Mutating an antibody Fv against Q58428

Target, UniProt Q58428 (possibly one domain of it): SGGKDINYIEVNYEIKKGSLFPPGFVDCNENISYNDEVVLIKDDTFLGIGRALMSGFEMKKAKHGALVNIRNVKS

Starting Fv, numbered sequentially along each chain: VH: QITLKESGPTLVKPTQTLTLTCSFSGFSLTTSGMGVGWIRQPPGKALEWLALIDWDDDKYHTTSLKTRLTISKDTSKNQVVLTMTNMDPVDTATYYCAREYYDFWSGYYAFDIWGQGTTVTVSS VL: ELVLTQPPSVSAAPGQKVTISCSGSSSNIGNNYVSWYQQLPGTAPKLLIYENNKRPSGIPDRFSGSKSGTSATLGITGLQTGDEADYYCGTWDSYLSVYVFGGGTELTVL

This is the structural model for those sequences.
């Protein structure tokens, strides 16, 4: 996939395995679908991999609930 | 010190619109992280979450009843109002309002303080 | 079909221990905090456990909660006849954007 087709999620903190909640979210590819594999980035740096718990469109609006199940964190 | 109380009609006829008011004290819906939700319980049956309105005026409704429910707030009066259209005998239940506390940092959700409930019967 | 599944009933003798399970999915129990509610006969529900395993003030430590994967468990030790109640798990579902309760579990103390 090209750069703009990557299922990226931009965060504002150093992640750990678990859940991404709205305060840690910055932006994402709005075309992400529920249960897609996603890459988590901060300042253009790859941080890890997760699974989407809602669409990217919904992530941009969400104020309640976990957005991503963070499965792997780069060590 | 934190209380919520449901008020409204206890008997409605089929097809009528039910309007319930939750009057609360001891907290404000202007406070970040606060919300008020409505939960009902038909006689002898499980709790069913209906709707929620939070401090930021975001509204959520159970999927199956979304087209029948409207939730609103009046923060100056410490009230939340639920409206449910096209009532049917199966909607007979005790209706509760409850405070939802949401912690943005942890994603915590709980209905920590409940009203006593009001029983609504839908019958001809 | 329920989003969160609980056994319909459990029972045990006074002084014994019971556990009540609550099964869900990644979009709810797996990634969102679980709460438990106690409903004594004829009363409104009361918060019993929040944030998976924490107790509000006034709830004795014989009530406990835990979560593993997409399943949560309420534990009650030292059962008393006053514990006879319905118990509900609850959590947010991120995919549906709604709060969900389990179907409830009736605890009988024999």
């Amino acid at each position: 996939s090209g750069g703009k087709d990557i299922n990226y999620i931009e965060v504002n903190y150093e992640i750990k395995k678990g859940s991404l909640f709205p305060p840690g979210f910055v932006d994402c590819n709005e075309n992400i679908s529920y249960n897609d594999e996603v890459v988590l980035i901060k300042d253009d740096t790859f941080l890890g991999i997760g699974r989407a718990l809602m669409s990217g469109f919904e992530m941009k609006k969400a104020k309640h609930g976990a957005l991503v199940n963070i499965r792997n964190v780069k060590s | 010190q934190i209380t919520l109380k449901e008020s409204g009609p206890t008997l409605v006829k089929p097809t009528q619109t039910l309007t319930l008011t939750c009057s609360f004290s001891g907290f404000s819906l202007t406070t970040s992280g606060m919300g008020v939700g409505w939960i009902r319980q038909p006689p002898g049956k499980a709790l069913e979450w209906l709707a929620l309105i939070d401090w930021d005026d975001d509204k959520y409704h159970t999927t199956s009843l979304k087209t029948r429910l409207t939730i609103s707030k009046d923060t100056s009066k410490n009230q939340v109002v639920l409206t449910m259209t096209n009532m049917d005998p199966v909607d007979t239940a005790t209706y509760y309002c409850a405070r939802e506390y949401y912690d943005f940092w942890s994603g915590y959700y709980a209905f920590d303080i409940w009203g006593q409930g009001t029983t609504v019967t839908v019958s001809s | 079909e329920l989003v969160l599944t609980q056994p319909p009933s459990v029972s045990a003798a006074p002084g014994q221990k019971v556990t009540i399970s609550c099964s869900g999915s990644s979009s709810n129990i797996g990634n969102n905090y679980v709460s438990w509610y106690q409903q004594l006969p004829g009363t409104a529900p009361k918060l019993l456990i929040y944030e998976n395993n924490k107790r509000p003030s006034g709830i004795p430590d014989r009530f406990s909660g835990s979560k593993s994967g997409t399943s949560a468990t309420l534990g009650i030790t030292g059962l008393q006849t006053g514990d006879e109640a319905d118990y509900y798990c609850g959590t947010w579902d991120s995919y549906l954007s709604v709060y969900v309760f389990g179907g409830g579990t009736e605890l009988t103390v024999l």

Every structure and binding effect described here is computed, not measured.

Trial 1. Heavy-chain Ser106 grazes target Phe21, and light-chain Trp92 rests against target His64 and Gly65. Is the Ser106→Leu, Trp92→Asn variant a poorer binder than the starting design?

Result: Yes, it is predicted to be far poorer. Leu106 makes no lasting contact and Asn92 keeps only Gly65, so losing the aromatic ring against His64 probably matters.

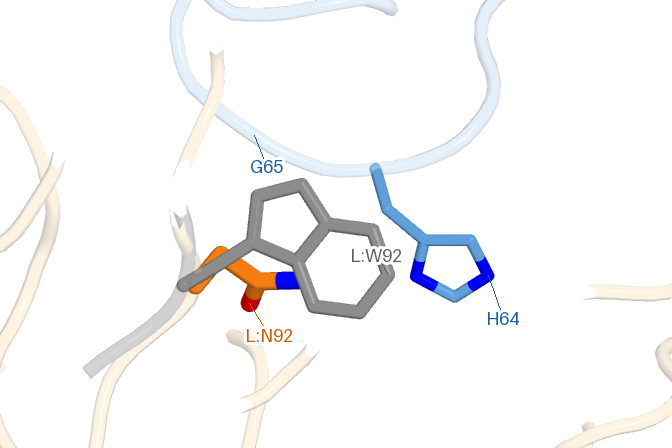
Light-chain Trp92→Asn beside target His64 and Gly65, with the old side chain gray, the new one orange and the target blue. Each close-up shows one of several predicted models, with close polar atoms joined by dashes; the text counts only contacts that most of the models share.

Trial 2. Heavy-chain Tyr108, Ala110 and Ile113 have no stable target contacts. How do Tyr108→Pro, Ala110→Tyr and Ile113→Tyr rate for binding?

Result: Most likely neutral, by prediction, so the starting design stays. The replacements do not engage the target either.

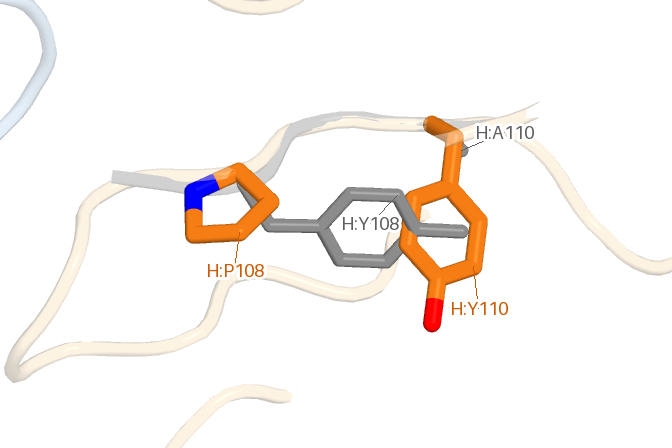
Heavy-chain Tyr108→Pro and Ala110→Tyr, with no target residue near enough to draw.

Trial 3. Heavy-chain Tyr109 lies against target His64 and Gly65, hydrogen-bonding to the latter's backbone, while neighbouring Tyr108 is unengaged. Do Tyr108→Ser and Tyr109→Asp improve binding, or are they a liability?

Result: They improve predicted binding and enter the running best. Ser108 remains unengaged and Asp109 only brushes His64. A carboxylate may suit histidine, but the contacts do not explain the gain.

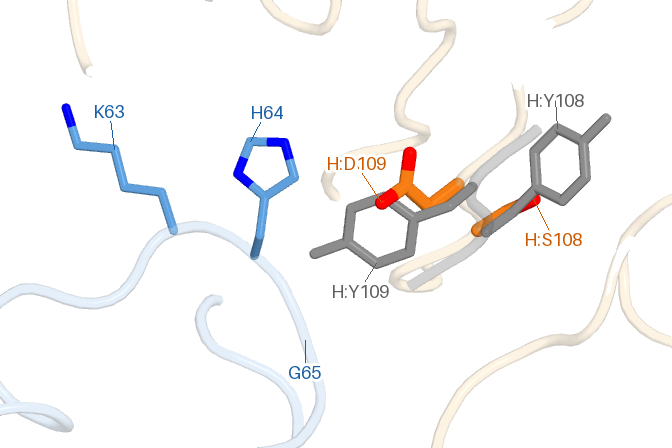
Heavy-chain Tyr108→Ser and Tyr109→Asp near target Lys63, His64 and Gly65.

Trial 4. Light-chain Ser26 skims target Leu53 and Asn69; light-chain Gly30 and Ser97 lack stable contacts. Would adopting Ser26→Glu, Gly30→Glu and Ser97→Arg improve our hit?

Result: Yes, a slight computed improvement, carried forward. Glu26 forms a salt bridge with target Arg51, meets Leu53 and hydrogen-bonds to Asn69, which Glu30 grazes. Arg97 pairs with target Glu58. Complementary charges plausibly help.

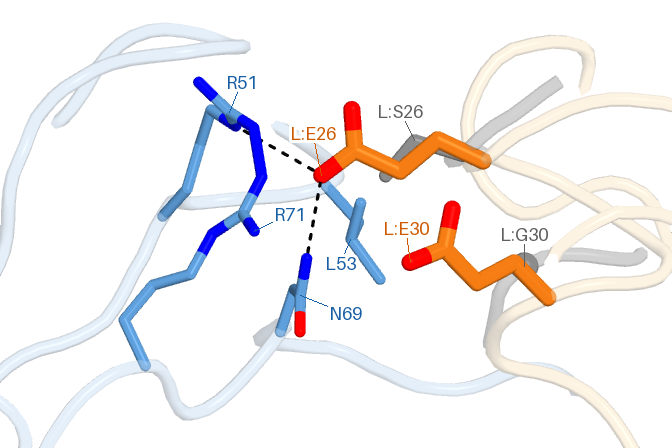
Light-chain Ser26→Glu and Gly30→Glu near target Arg51, Leu53, Asn69 and Arg71.

Trial 5. Heavy-chain Ser106 brushes target Phe21 and Pro23. Light-chain Tyr33, Trp92 and Tyr95 lean on target Phe21, His64 and Tyr34, respectively. Any binding penalty from Ser106→Met, Tyr33→Ile, Trp92→Thr and Tyr95→Trp?

Result: Yes, a large predicted penalty. Met106 grazes Phe21, and Trp95 adds a backbone hydrogen bond with target Leu53, but Ile33 loses Phe21 and Thr92 loses His64. The missing aromatic packing probably dominates.

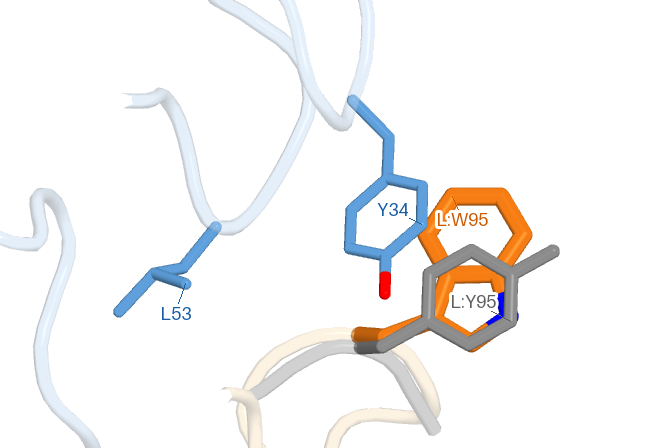
Light-chain Tyr95→Trp beside target Tyr34 and Leu53.

Trial 6. Light-chain Glu26 engages target Arg51, Leu53 and Asn69, light-chain Ser94 hydrogen-bonds to target Ala66's backbone, and light-chain Val98 is unengaged. Imagine the running best with Glu26→Ser, Ser94→Thr and Val98→Ala. How would its affinity compare?

Result: Modelled affinity is much lower. Ser26 retains just a glancing contact with Leu53, while Thr94 keeps its hydrogen bond and presses against Leu53. The lost salt bridge or threonine's extra methyl could be responsible.

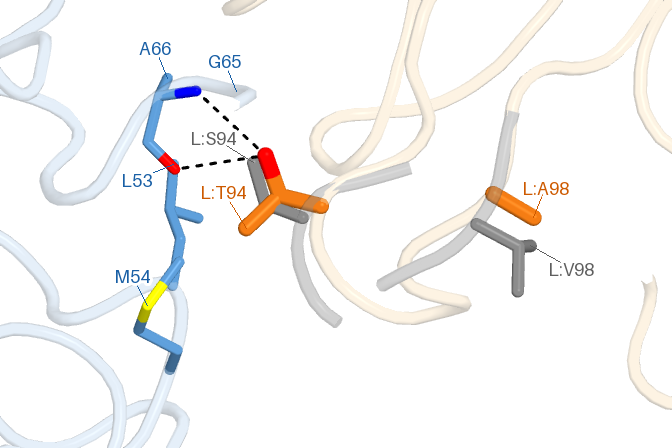
Light-chain Ser94→Thr and Val98→Ala near target Leu53, Met54, Gly65 and Ala66.

Trial 7. Light-chain Glu26 and Ser94 start with those same contacts, and light-chain Glu51 has no lasting ones. Is the Glu26→Ser, Glu51→Asp, Ser94→Thr variant a poorer binder than the running best?

Result: Yes, far poorer in the prediction. Asp51 stays unengaged, the salt bridge disappears again, and Thr94 meets target Leu53 and Met54. Both mutations shared with trial 6 remain suspects.

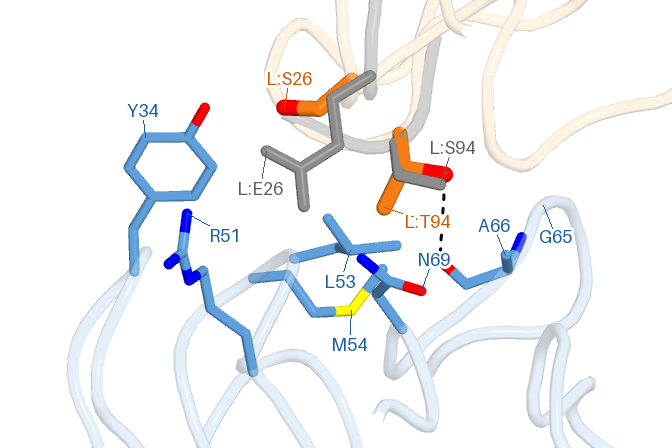
Light-chain Ser94→Thr and Glu26→Ser near target Arg51, Leu53, Met54, Ala66 and Asn69.

Trial 8. Heavy-chain Gly107 skims target Phe21 and Pro23. Light-chain Glu26 still pairs with target Arg51, while light-chain Glu51 and Val98 are unengaged. How do Gly107→Ala, Glu26→Ser, Glu51→Asp and Val98→Ala rate?

Result: Most likely slightly beneficial, as computed, making this the running best. Ala107 settles against Phe21. Ser26 gives up the salt bridge here too, which points to Thr94 as the earlier problem, perhaps through crowding near target Leu53.

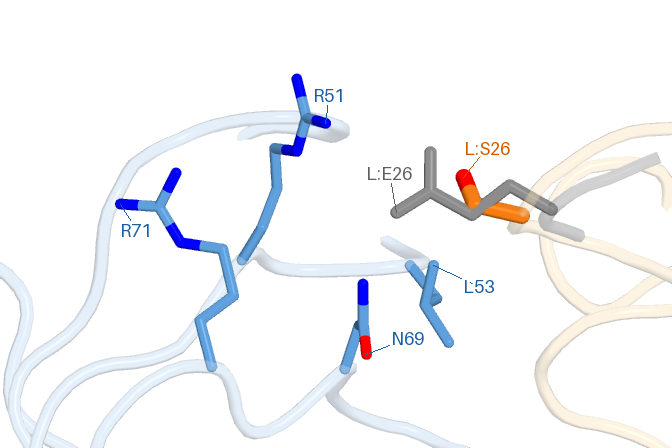
Light-chain Glu26→Ser near target Arg51, Leu53, Asn69 and Arg71.

Trial 9. Heavy-chain Trp55 grazes target Lys63, heavy-chain Ala107 rests on target Phe21, and light-chain Leu96 lacks stable contacts. Do Trp55→Tyr, Ala107→Ser and Leu96→Lys improve binding, or are they a liability?

Result: They are a slight predicted liability. Ser107 keeps Phe21, while Tyr55 and Lys96 are unengaged. A hydroxyl may suit that nonpolar ring less well, though nothing isolates it.

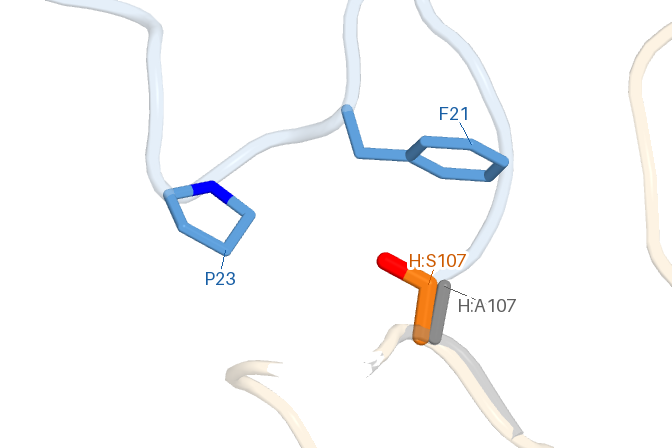
Heavy-chain Ala107→Ser beside target Phe21 and Pro23.

Trial 10. Heavy-chain Ala107 contacts target Phe21, light-chain Glu30 brushes target Asn69, and light-chain Leu96 remains unengaged. Would switching to Ala107→Gly, Glu30→Tyr and Leu96→Lys improve our hit?

Result: No, the modelled change is lateral and is not kept. Tyr30 lies against Asn69 while Gly107 only skims Phe21; these effects may be small or may cancel.

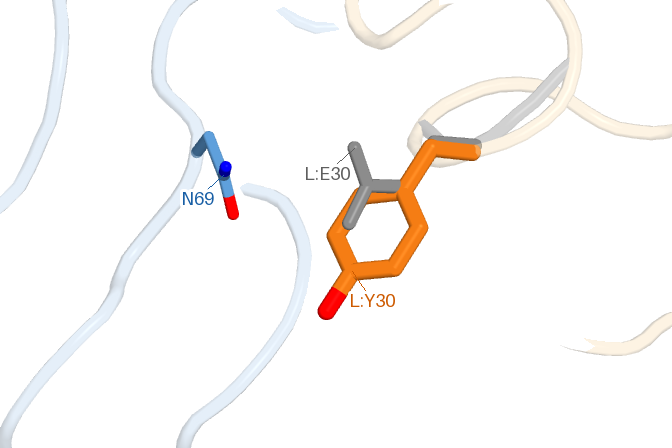
Light-chain Glu30→Tyr beside target Asn69.

Trial 11. Heavy-chain Phe104 covers target Pro22 and Pro23; heavy-chain Trp55 and Ala107 and light-chain Leu96 start as in trial 9. Any binding penalty from Trp55→Tyr, Phe104→Tyr, Ala107→Gly and Leu96→Lys?

Result: None; the prediction is a bonus, and all are kept. Tyr104 retains the prolines, and heavy-chain Tyr102 shifts its hydrogen bond from the backbone of target Lys63 to that of Gly65. As the only previously untried mutation, Phe104→Tyr is the likeliest contributor, though the combination may matter.

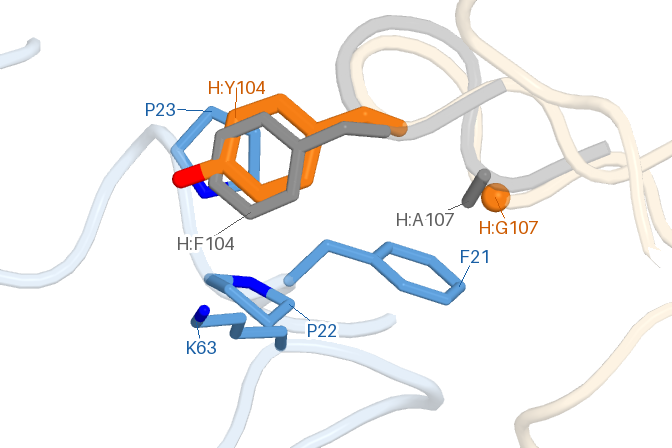
Heavy-chain Phe104→Tyr and Ala107→Gly near target Phe21, Pro22, Pro23 and Lys63.

Trial 12. Heavy-chain Trp105 sits against target Pro23. Imagine the running best with only Trp105→Tyr. How would its affinity compare?

Result: Expected affinity is roughly unchanged, and Trp105 stays. Tyr105 also meets Pro23, suggesting that either aromatic face serves.

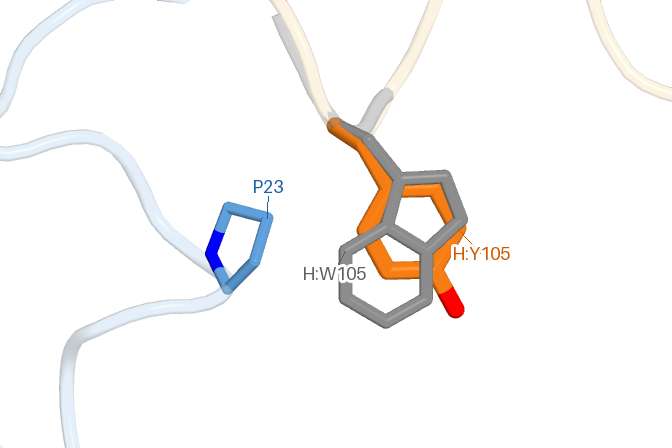
Heavy-chain Trp105→Tyr beside target Pro23.

Trial 13. Heavy-chain Tyr104 covers target Pro22 and Pro23, and heavy-chain Asp109 now hydrogen-bonds to target His64. Is the Tyr104→Phe, Asp109→His variant a poorer binder?

Result: Yes, it is predicted to be poorer. Phe104 keeps the prolines, but His109 merely grazes His64. The lost hydrogen bond, tyrosine's missing hydroxyl, or both may explain it.

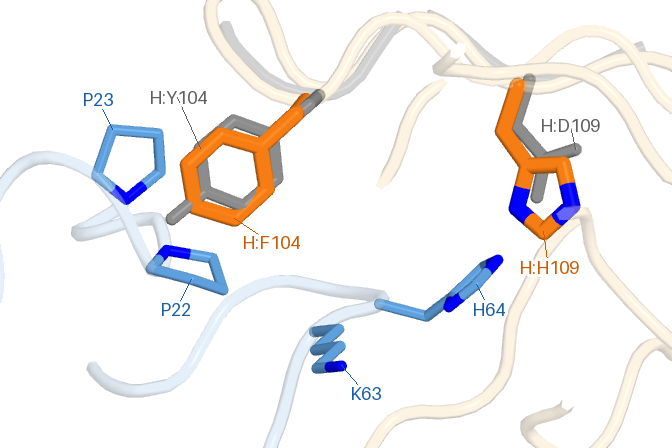
Heavy-chain Tyr104→Phe and Asp109→His near target Pro22, Pro23, Lys63 and His64.

Trial 14. Light-chain Trp92 lies across target His64 and Gly65. How does Trp92→Asp rate?

Result: Most likely harmful to predicted binding. Asp92 leaves His64 and only brushes Gly65. This lone mutation supports the inference from trials 1 and 5 that small polar groups cannot replace the broad ring.

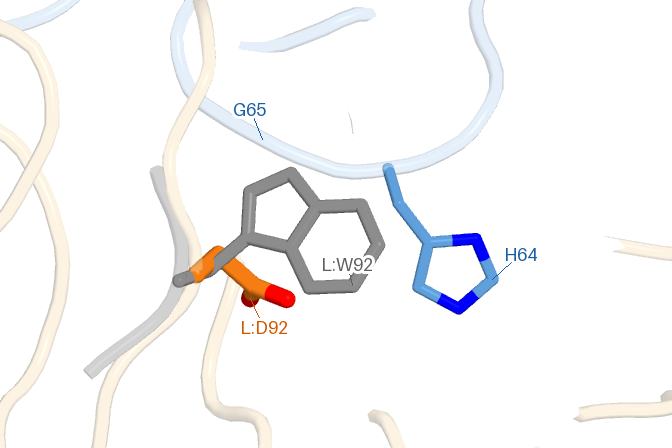
Light-chain Trp92→Asp beside target His64 and Gly65.

Trial 15. Heavy-chain Trp105 rests on target Pro23; light-chain Lys96 and Ala98 lack lasting contacts. Do Trp105→Tyr, Lys96→Arg and Ala98→Gly improve binding, or are they a liability?

Result: Neither; they are computed as neutral and not kept. Tyr105 preserves the proline contact. Light-chain Arg97 trades its salt bridge with target Glu58 for a hydrogen bond to target His64's backbone, possibly an even exchange.

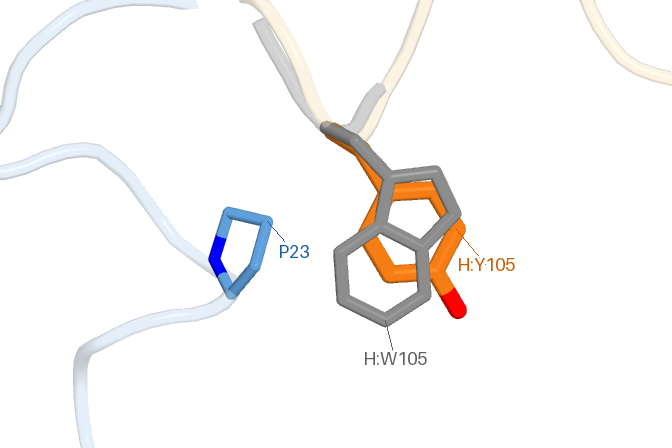
Heavy-chain Trp105→Tyr with target Pro23.

Trial 16. Heavy-chain Tyr104 and Asp109 engage the target's prolines and His64, as before. Would taking Tyr104→Phe and Asp109→Leu improve our hit?

Result: No, it is a predicted setback. Phe104 adds contact with target Lys63, and Leu109 lies against His64 without the hydrogen bond. Packing apparently cannot replace the polar groups, though the two positions remain confounded.

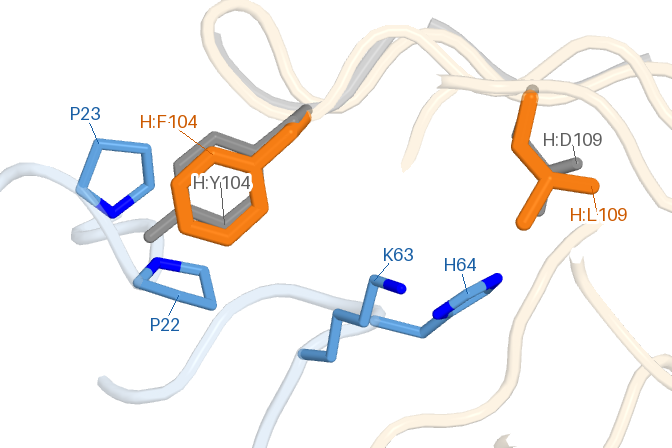
Heavy-chain Tyr104→Phe and Asp109→Leu near target Pro22, Pro23, Lys63 and His64.

The overall best comes from trial 11, with a confidently modelled interface and far better predicted binding than the start. It carries heavy-chain Trp55→Tyr, Phe104→Tyr, Tyr108→Ser and Tyr109→Asp, and light-chain Gly30→Glu, Glu51→Asp, Leu96→Lys, Ser97→Arg and Val98→Ala.

Its sequence: VH: QITLKESGPTLVKPTQTLTLTCSFSGFSLTTSGMGVGWIRQPPGKALEWLALIDYDDDKYHTTSLKTRLTISKDTSKNQVVLTMTNMDPVDTATYYCAREYYDYWSGSDAFDIWGQGTTVTVSS VL: ELVLTQPPSVSAAPGQKVTISCSGSSSNIENNYVSWYQQLPGTAPKLLIYDNNKRPSGIPDRFSGSKSGTSATLGITGLQTGDEADYYCGTWDSYKRAYVFGGGTELTVL

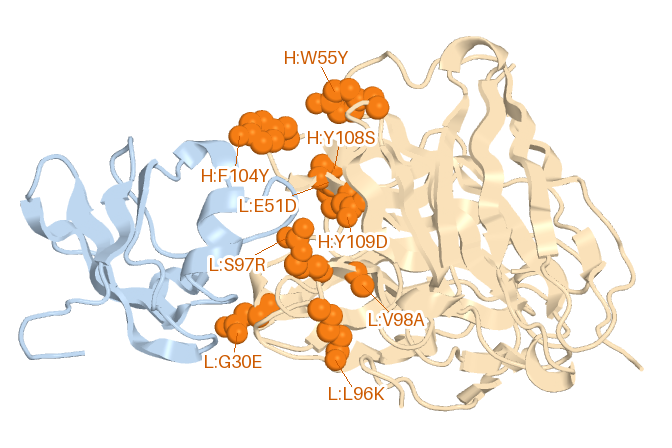
The final complex, with the target pale blue, the binder pale orange and side chains that differ from the start as orange spheres.

The predictions favor surrounding target His64 and Gly65 with aromatic rings, light-chain Trp92 and heavy-chain Tyr102, plus a small hydrogen-bond acceptor, heavy-chain Asp109. Over target Pro22 and Pro23, they favor heavy-chain Tyr104 beside tryptophan or tyrosine at 105. Heavy-chain Asp56 and Asp58 complement target Lys63, and light-chain Arg97 complements target Glu58, though that pair appears dispensable. Small polar light-chain Asn31, Asn32 and Ser94 supply hydrogen bonds to target Ser19 or Ala66, while light-chain Tyr95 meets target Tyr34.

The predictions argue against small polar replacements for light-chain Trp92. On evidence from combined mutations only, they also disfavor threonine at light-chain 94, and histidine or leucine at heavy-chain 109 alongside Phe104.